Target, an SMI1/KNR4 family protein from Streptococcus: MSKISDELKLISGLEATKGANDEQILKAQNKLTIKFSTDYIDYLREFGVVNFFGTEWQGLNGPEYLNVVKSTLEARETYPDFPVNMFILEDLGFDGILILLDTNGSVFEWQYGSCKKLYSNMSEYLKECVARKE

Starting binder, a nanobody (VHH): EVQLVESGGGLVQAGGSLRLSCVASGIISSSRWMAWYRQPPGNERDWVATIQNDRTDYADSVKGRFTVSRDNAKNTLYLQMNSLEPEDTATYYCWDFRSRIWGQGTLVTVSS

The target's site includes a stretch from Gly13 to Lys18, a loop from Asn61 to Tyr65, helical Glu46 and Phe47, and strand residues Asn51 and Glu56. The nanobody meets it with both CDR loops and framework. Numbering is sequential along each chain, rather than by an antibody scheme, and every change is in the binder. All structures and binding outcomes here are computed from modelled interfaces, not measured.

## Candidate 1

Do Trp33 to Tyr and Tyr58 to Arg predict a stronger binder, a weaker one or no change? A much weaker one. In CDR1, Trp33 rests against target Glu15, Asn51, Pro63 and Leu66, while CDR2's Tyr58 only grazes target Glu64. The candidate has no reliable pose, and neither change can be blamed alone.

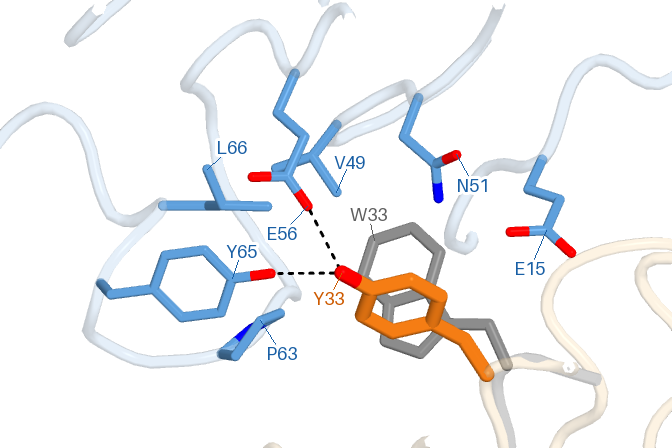
Trp33 to Tyr near target Glu15, Asn51 and Pro63, with the old side chain gray, the new one orange and target residues blue. Here and below, any dashes link polar atoms that lie close in one sampled model; the text counts only contacts that most of the models share.

## Candidate 2

Is Arg55 to Gln expected to bind better or worse than the working design? Worse. This CDR2 arginine just brushes target Tyr65, and glutamine makes no lasting contact, though binder Glu44 gains a hydrogen bond to target Gln24. Losing a positive charge near an acidic surface may be the cost.

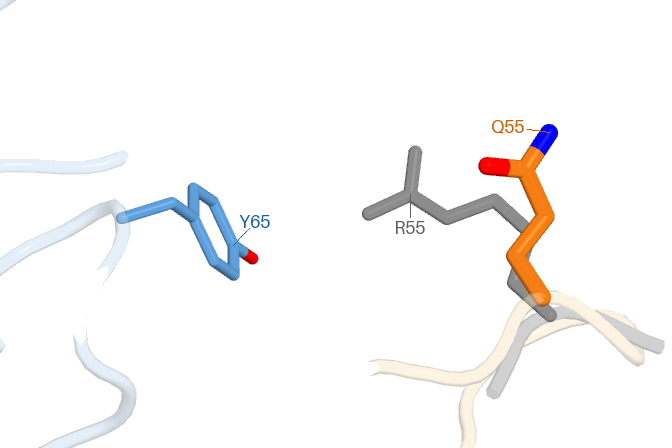
Arg55 to Gln beside target Tyr65.

## Candidate 3

Is Arg98 to Trp a predicted gain, a loss or neutral for binding? A large loss, with no dependable pose. In CDR3, Arg98 lies against target Gly13 and Glu15 and forms a salt bridge with the latter. Tryptophan offers bulk but no charge, which suggests that the pairing matters.

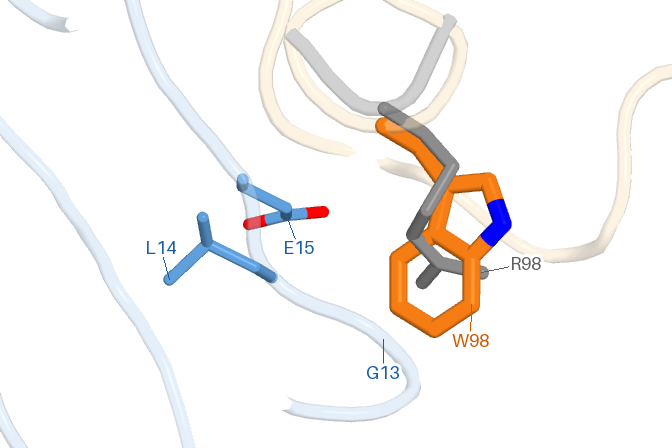
Arg98 to Trp near target Gly13, Leu14 and Glu15.

## Candidate 4

Does Phe97 to Trp make the modelled binder stronger, weaker or no different? Weaker. The larger CDR3 ring keeps phenylalanine's contacts with target Glu15, Ala16 and Thr17 and also reaches Val49 and Pro63. However, binder Trp33 loses target Pro63 and Leu66 while picking up Tyr65, so the two tryptophans may crowd each other.

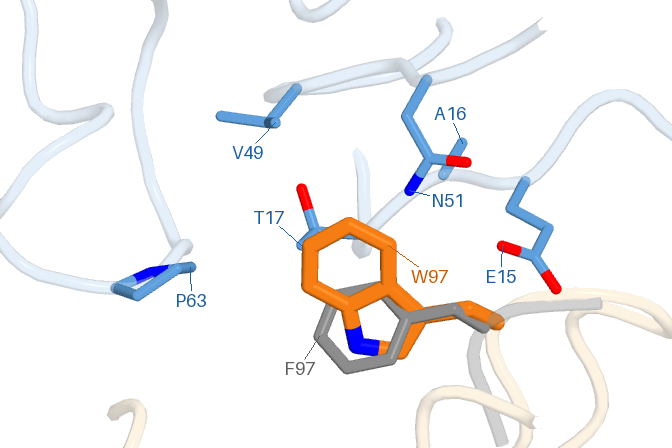
Phe97 to Trp among target Glu15, Ala16, Thr17, Val49 and Pro63.

## Candidate 5

Would Trp33 to Ile with Asn53 to Gly be predicted to bind better or worse? Far worse, with no convincing pose. Branched isoleucine may fit poorly where the flat ring lay. Asn53 has no stable target contact, but glycine could loosen CDR2, so the cause stays open.

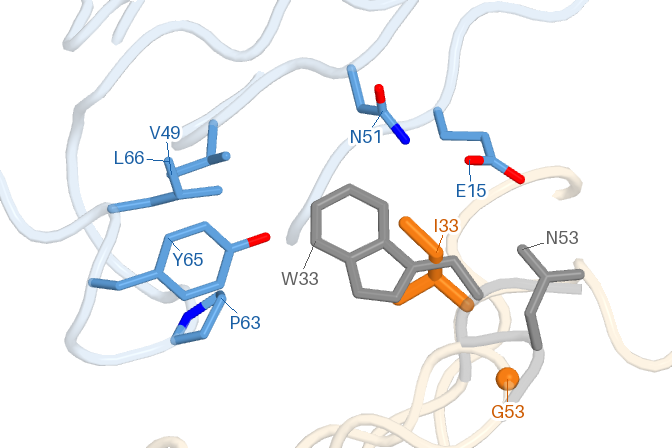
Trp33 to Ile and Asn53 to Gly, with target Glu15, Asn51, Pro63 and Leu66.

## Candidate 6

Does Trp95 to Thr count as a gain, a loss or neutral in predicted binding? A large loss. This CDR3 tryptophan hydrogen-bonds to the backbone of target Ala16 and lies against Thr17 and Lys18. Threonine is probably too short to do the same, and no trustworthy pose emerges.

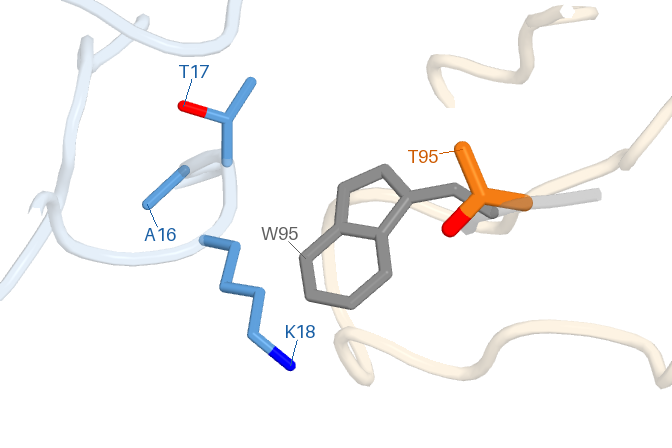
Trp95 to Thr beside target Ala16, Thr17 and Lys18.

## Candidate 7

Should Arg100 to Lys give stronger, weaker or unchanged binding in the model? Much weaker, with the pose uncertain. In CDR3, Arg100 forms a salt bridge with target Glu46 and hydrogen-bonds to the backbones of Thr17 and Glu46. Lysine keeps the charge but probably cannot span these partners as arginine's broad guanidinium group does.

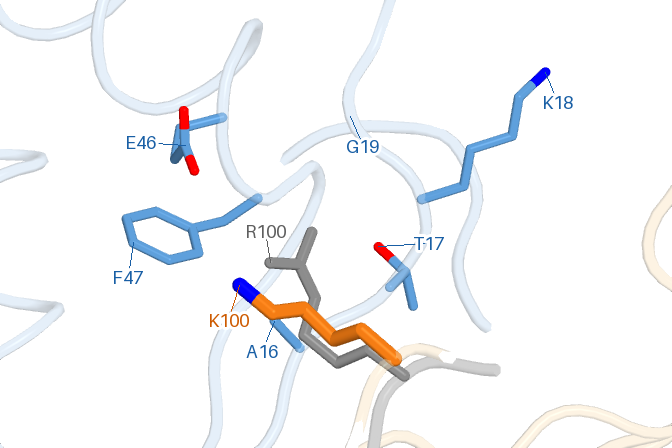
Arg100 to Lys near target Ala16, Thr17, Glu46 and Phe47.

## Candidate 8

Are Ala59 to Asp and Phe97 to Lys expected to bind better or worse? Far worse, and without a reliable pose. Aspartate in CDR2 brings like charge toward target Glu64, which alanine hardly touches. Lysine puts a charge where phenylalanine nestles against target Glu15, Ala16 and Thr17. Either could be responsible.

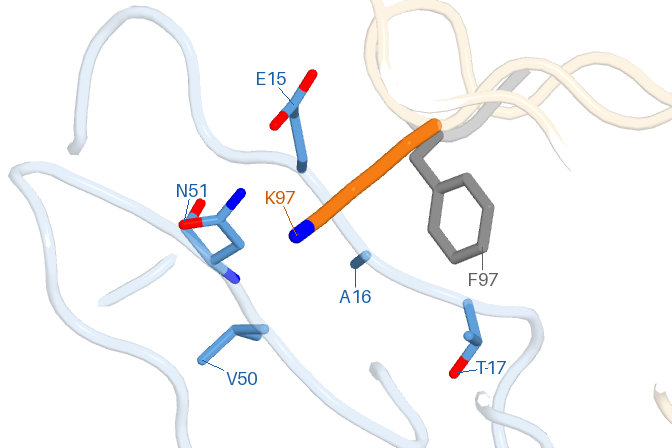
Phe97 to Lys, laid onto the earlier design's pose, near target Glu15, Ala16 and Thr17.

## Candidate 9

Is Asp57 to Leu a gain, a loss or neutral for modelled binding? Neutral. Leucine in CDR2 settles against target Tyr65, which aspartate only skims, but the added contact brings no clear benefit. The starting sequence remains the working design.

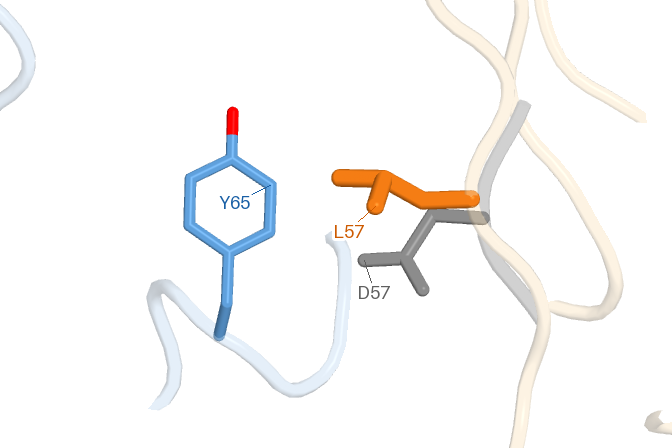
Asp57 to Leu beside target Tyr65.

## Candidate 10

Do Trp33 to Phe and Phe97 to Ala predict stronger, weaker or unchanged binding? Stronger, and both carry forward. Phe33 keeps target Glu15 and Pro63, trades Asn51 and Leu66 for Thr17, and adds a backbone hydrogen bond to Glu15. Ala97 gives up target Thr17 but retains the backbone-to-backbone bond with Ala16, which needs no large side chain.

Binder Tyr37 and Arg45 now meet target Lys18, while binder Asp60 loses its salt bridge to target Lys70 and Arg100 its bond to target Thr17. The smaller pair may let the surfaces settle together, though neither change earns the credit alone.

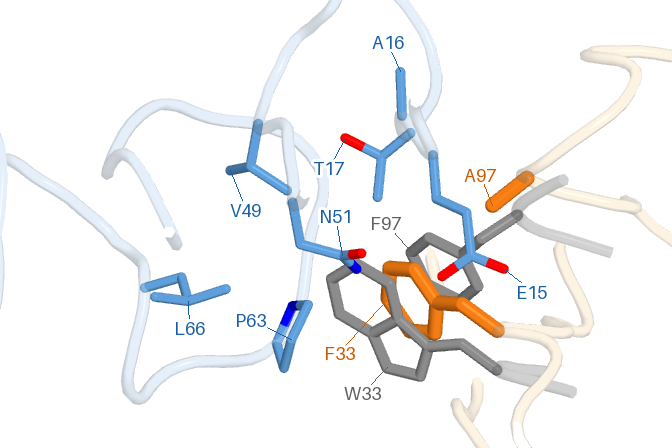
Trp33 to Phe and Phe97 to Ala, with target Glu15, Ala16, Thr17 and Pro63.

## Candidate 11

Would Trp95 to Tyr be expected to bind better or worse than the working design? Better, so it is kept. Like tryptophan, tyrosine lies against target Ala16 and Thr17 and hydrogen-bonds to the Ala16 backbone. Binder Arg100 regains its bond to target Thr17, and Asp57 meets target Tyr65. A slimmer ring that can still donate a hydrogen bond may seat the binder more comfortably.

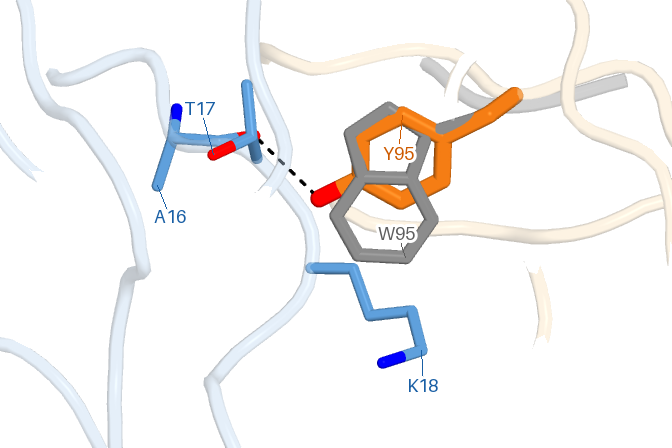
Trp95 to Tyr beside target Ala16, Thr17 and Lys18.

## Candidate 12

Are Phe33 to Met and Gln52 to Asp a predicted gain, a loss or neutral? A gain, and both join the working design. Met33 keeps its backbone bond and packing with target Glu15 but leaves Thr17 and Pro63. In CDR2, Asp52 gives up glutamine's hydrogen bond to target Glu15 and sits near the like charges of Glu15 and Glu56.

Those local effects do not explain the result. The benefit may lie nearby, where binder Thr50 now touches target Pro63 and Asp57 hydrogen-bonds to the backbones of target Glu64 and Tyr65.

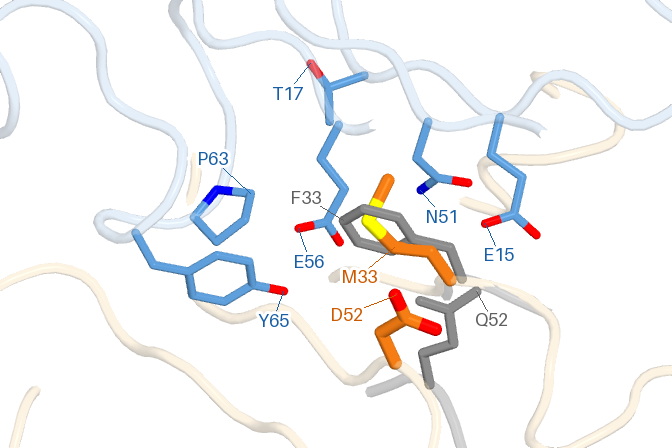
Phe33 to Met and Gln52 to Asp near target Glu15, Thr17, Glu56 and Pro63.

## Candidate 13

With Asp52 to Phe and Tyr95 to Glu, is the modelled binder stronger, weaker or the same? Much weaker, with no credible pose. Phenylalanine removes a like charge near target Glu15 and Glu56 but adds bulk. Glutamate lacks the ring and hydrogen-bond donor that tyrosine offers target Ala16, a plausible but unisolated cause.

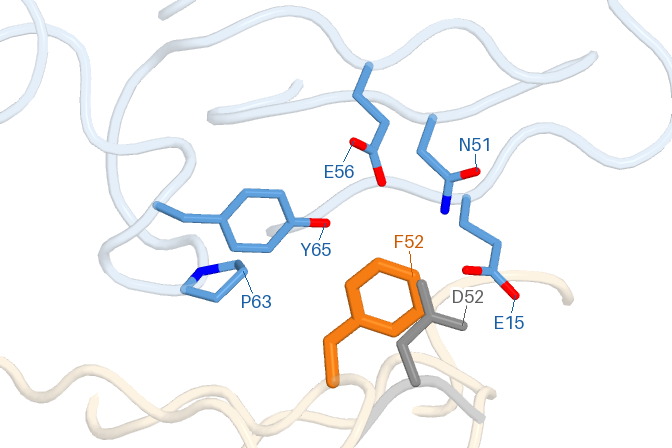
Asp52 to Phe near target Glu15, Asn51 and Glu56.

## Candidate 14

Are Asp52 to Thr and Tyr95 to Ser predicted to bind better or worse? Far worse. Neither new residue holds a target contact, binder Tyr37 leaves target Lys18, and Asp57 lets go of target Tyr65. Serine's hydroxyl probably falls short of target Ala16, echoing threonine at position 95, although the change at 52 may contribute.

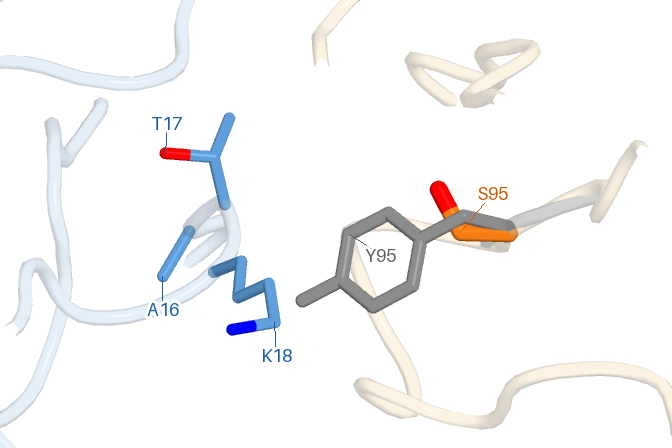
Tyr95 to Ser beside target Ala16, Thr17 and Lys18.

## Candidate 15

Do Ser31 to Arg and Tyr58 to Thr amount to a predicted gain, a loss or neither? Neither, and they are not kept. Ser31 in CDR1 hardly reaches target Glu15, and arginine finds no steady partner. Position 58 grazes target Glu64 either way. Both appear peripheral, though binder Met33 loses its packing against target Glu15.

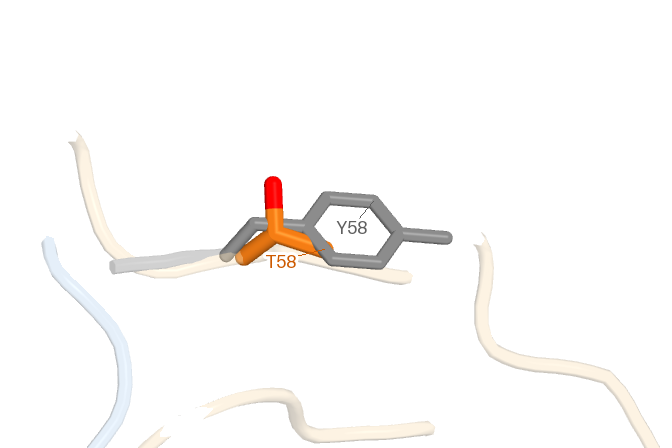
Tyr58 to Thr, with no target residue close enough to be drawn.

## Candidate 16

Should Arg55 to Lys and Asp57 to Glu make predicted binding stronger, weaker or no different? Much weaker. In the working design, Arg55 has a salt bridge to target Glu56 and a hydrogen bond to Tyr65, and lysine loses both. Glutamate still touches target Pro63 and Tyr65 but loses aspartate's bonds to the Glu64 and Tyr65 backbones. Both changes preserve charge, so shape and reach probably matter.

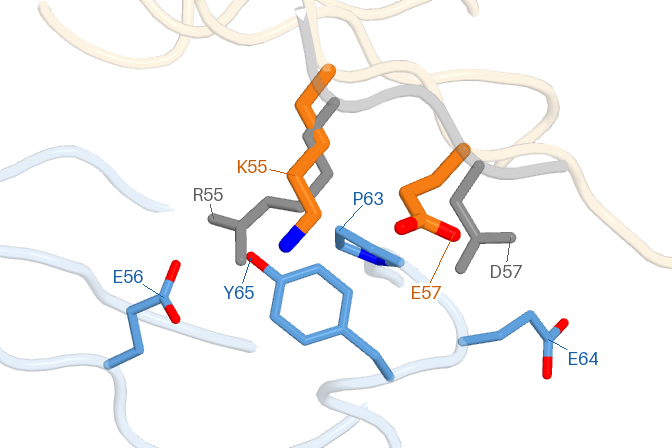
Arg55 to Lys and Asp57 to Glu near target Glu56, Pro63, Glu64 and Tyr65.

## What the target wants

The best design overall is candidate 12: EVQLVESGGGLVQAGGSLRLSCVASGIISSSRMMAWYRQPPGNERDWVATIDNDRTDYADSVKGRFTVSRDNAKNTLYLQMNSLEPEDTATYYCYDARSRIWGQGTLVTVSS

It differs from the start by Trp33 to Met, Gln52 to Asp, Trp95 to Tyr and Phe97 to Ala. It is predicted to bind far better, with a confidently modelled interface.

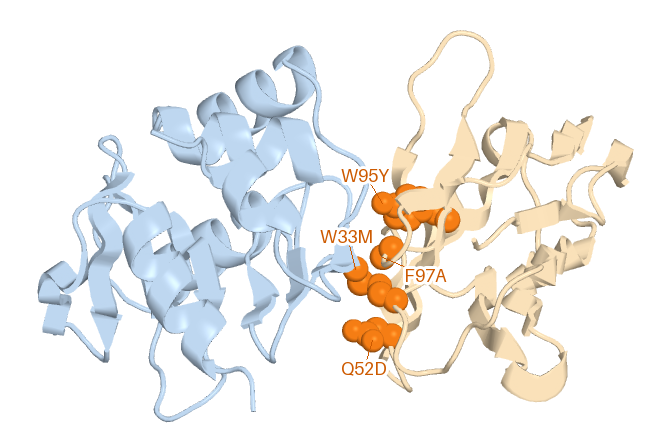
The final complex, with the target pale blue, the binder pale orange and side chains that differ from the start as orange spheres.

The predictions favor a CDR3 that grips the target's backbone around Ala16, with an aromatic hydrogen-bond donor at 95, preferably tyrosine. They favor arginines at 98 and 100, paired with target Glu15 and Glu46. Less bulk at 33 and 97 suits the site, with methionine and alanine in the best combination, although those changes never came singly.

In CDR2, they favor Arg55 and Asp57 together against target Glu56 and the Pro63 to Tyr65 segment, while Asp52 is tolerated despite nearby acids. The framework, untested here, supplies Trp47 against that same loop and Tyr37, Arg45 and Trp102 around target Lys18.

The predictions argue against small or acidic residues at 95, tryptophan at 97 or 98, and assuming that a side chain of the same charge will make the same hydrogen bonds.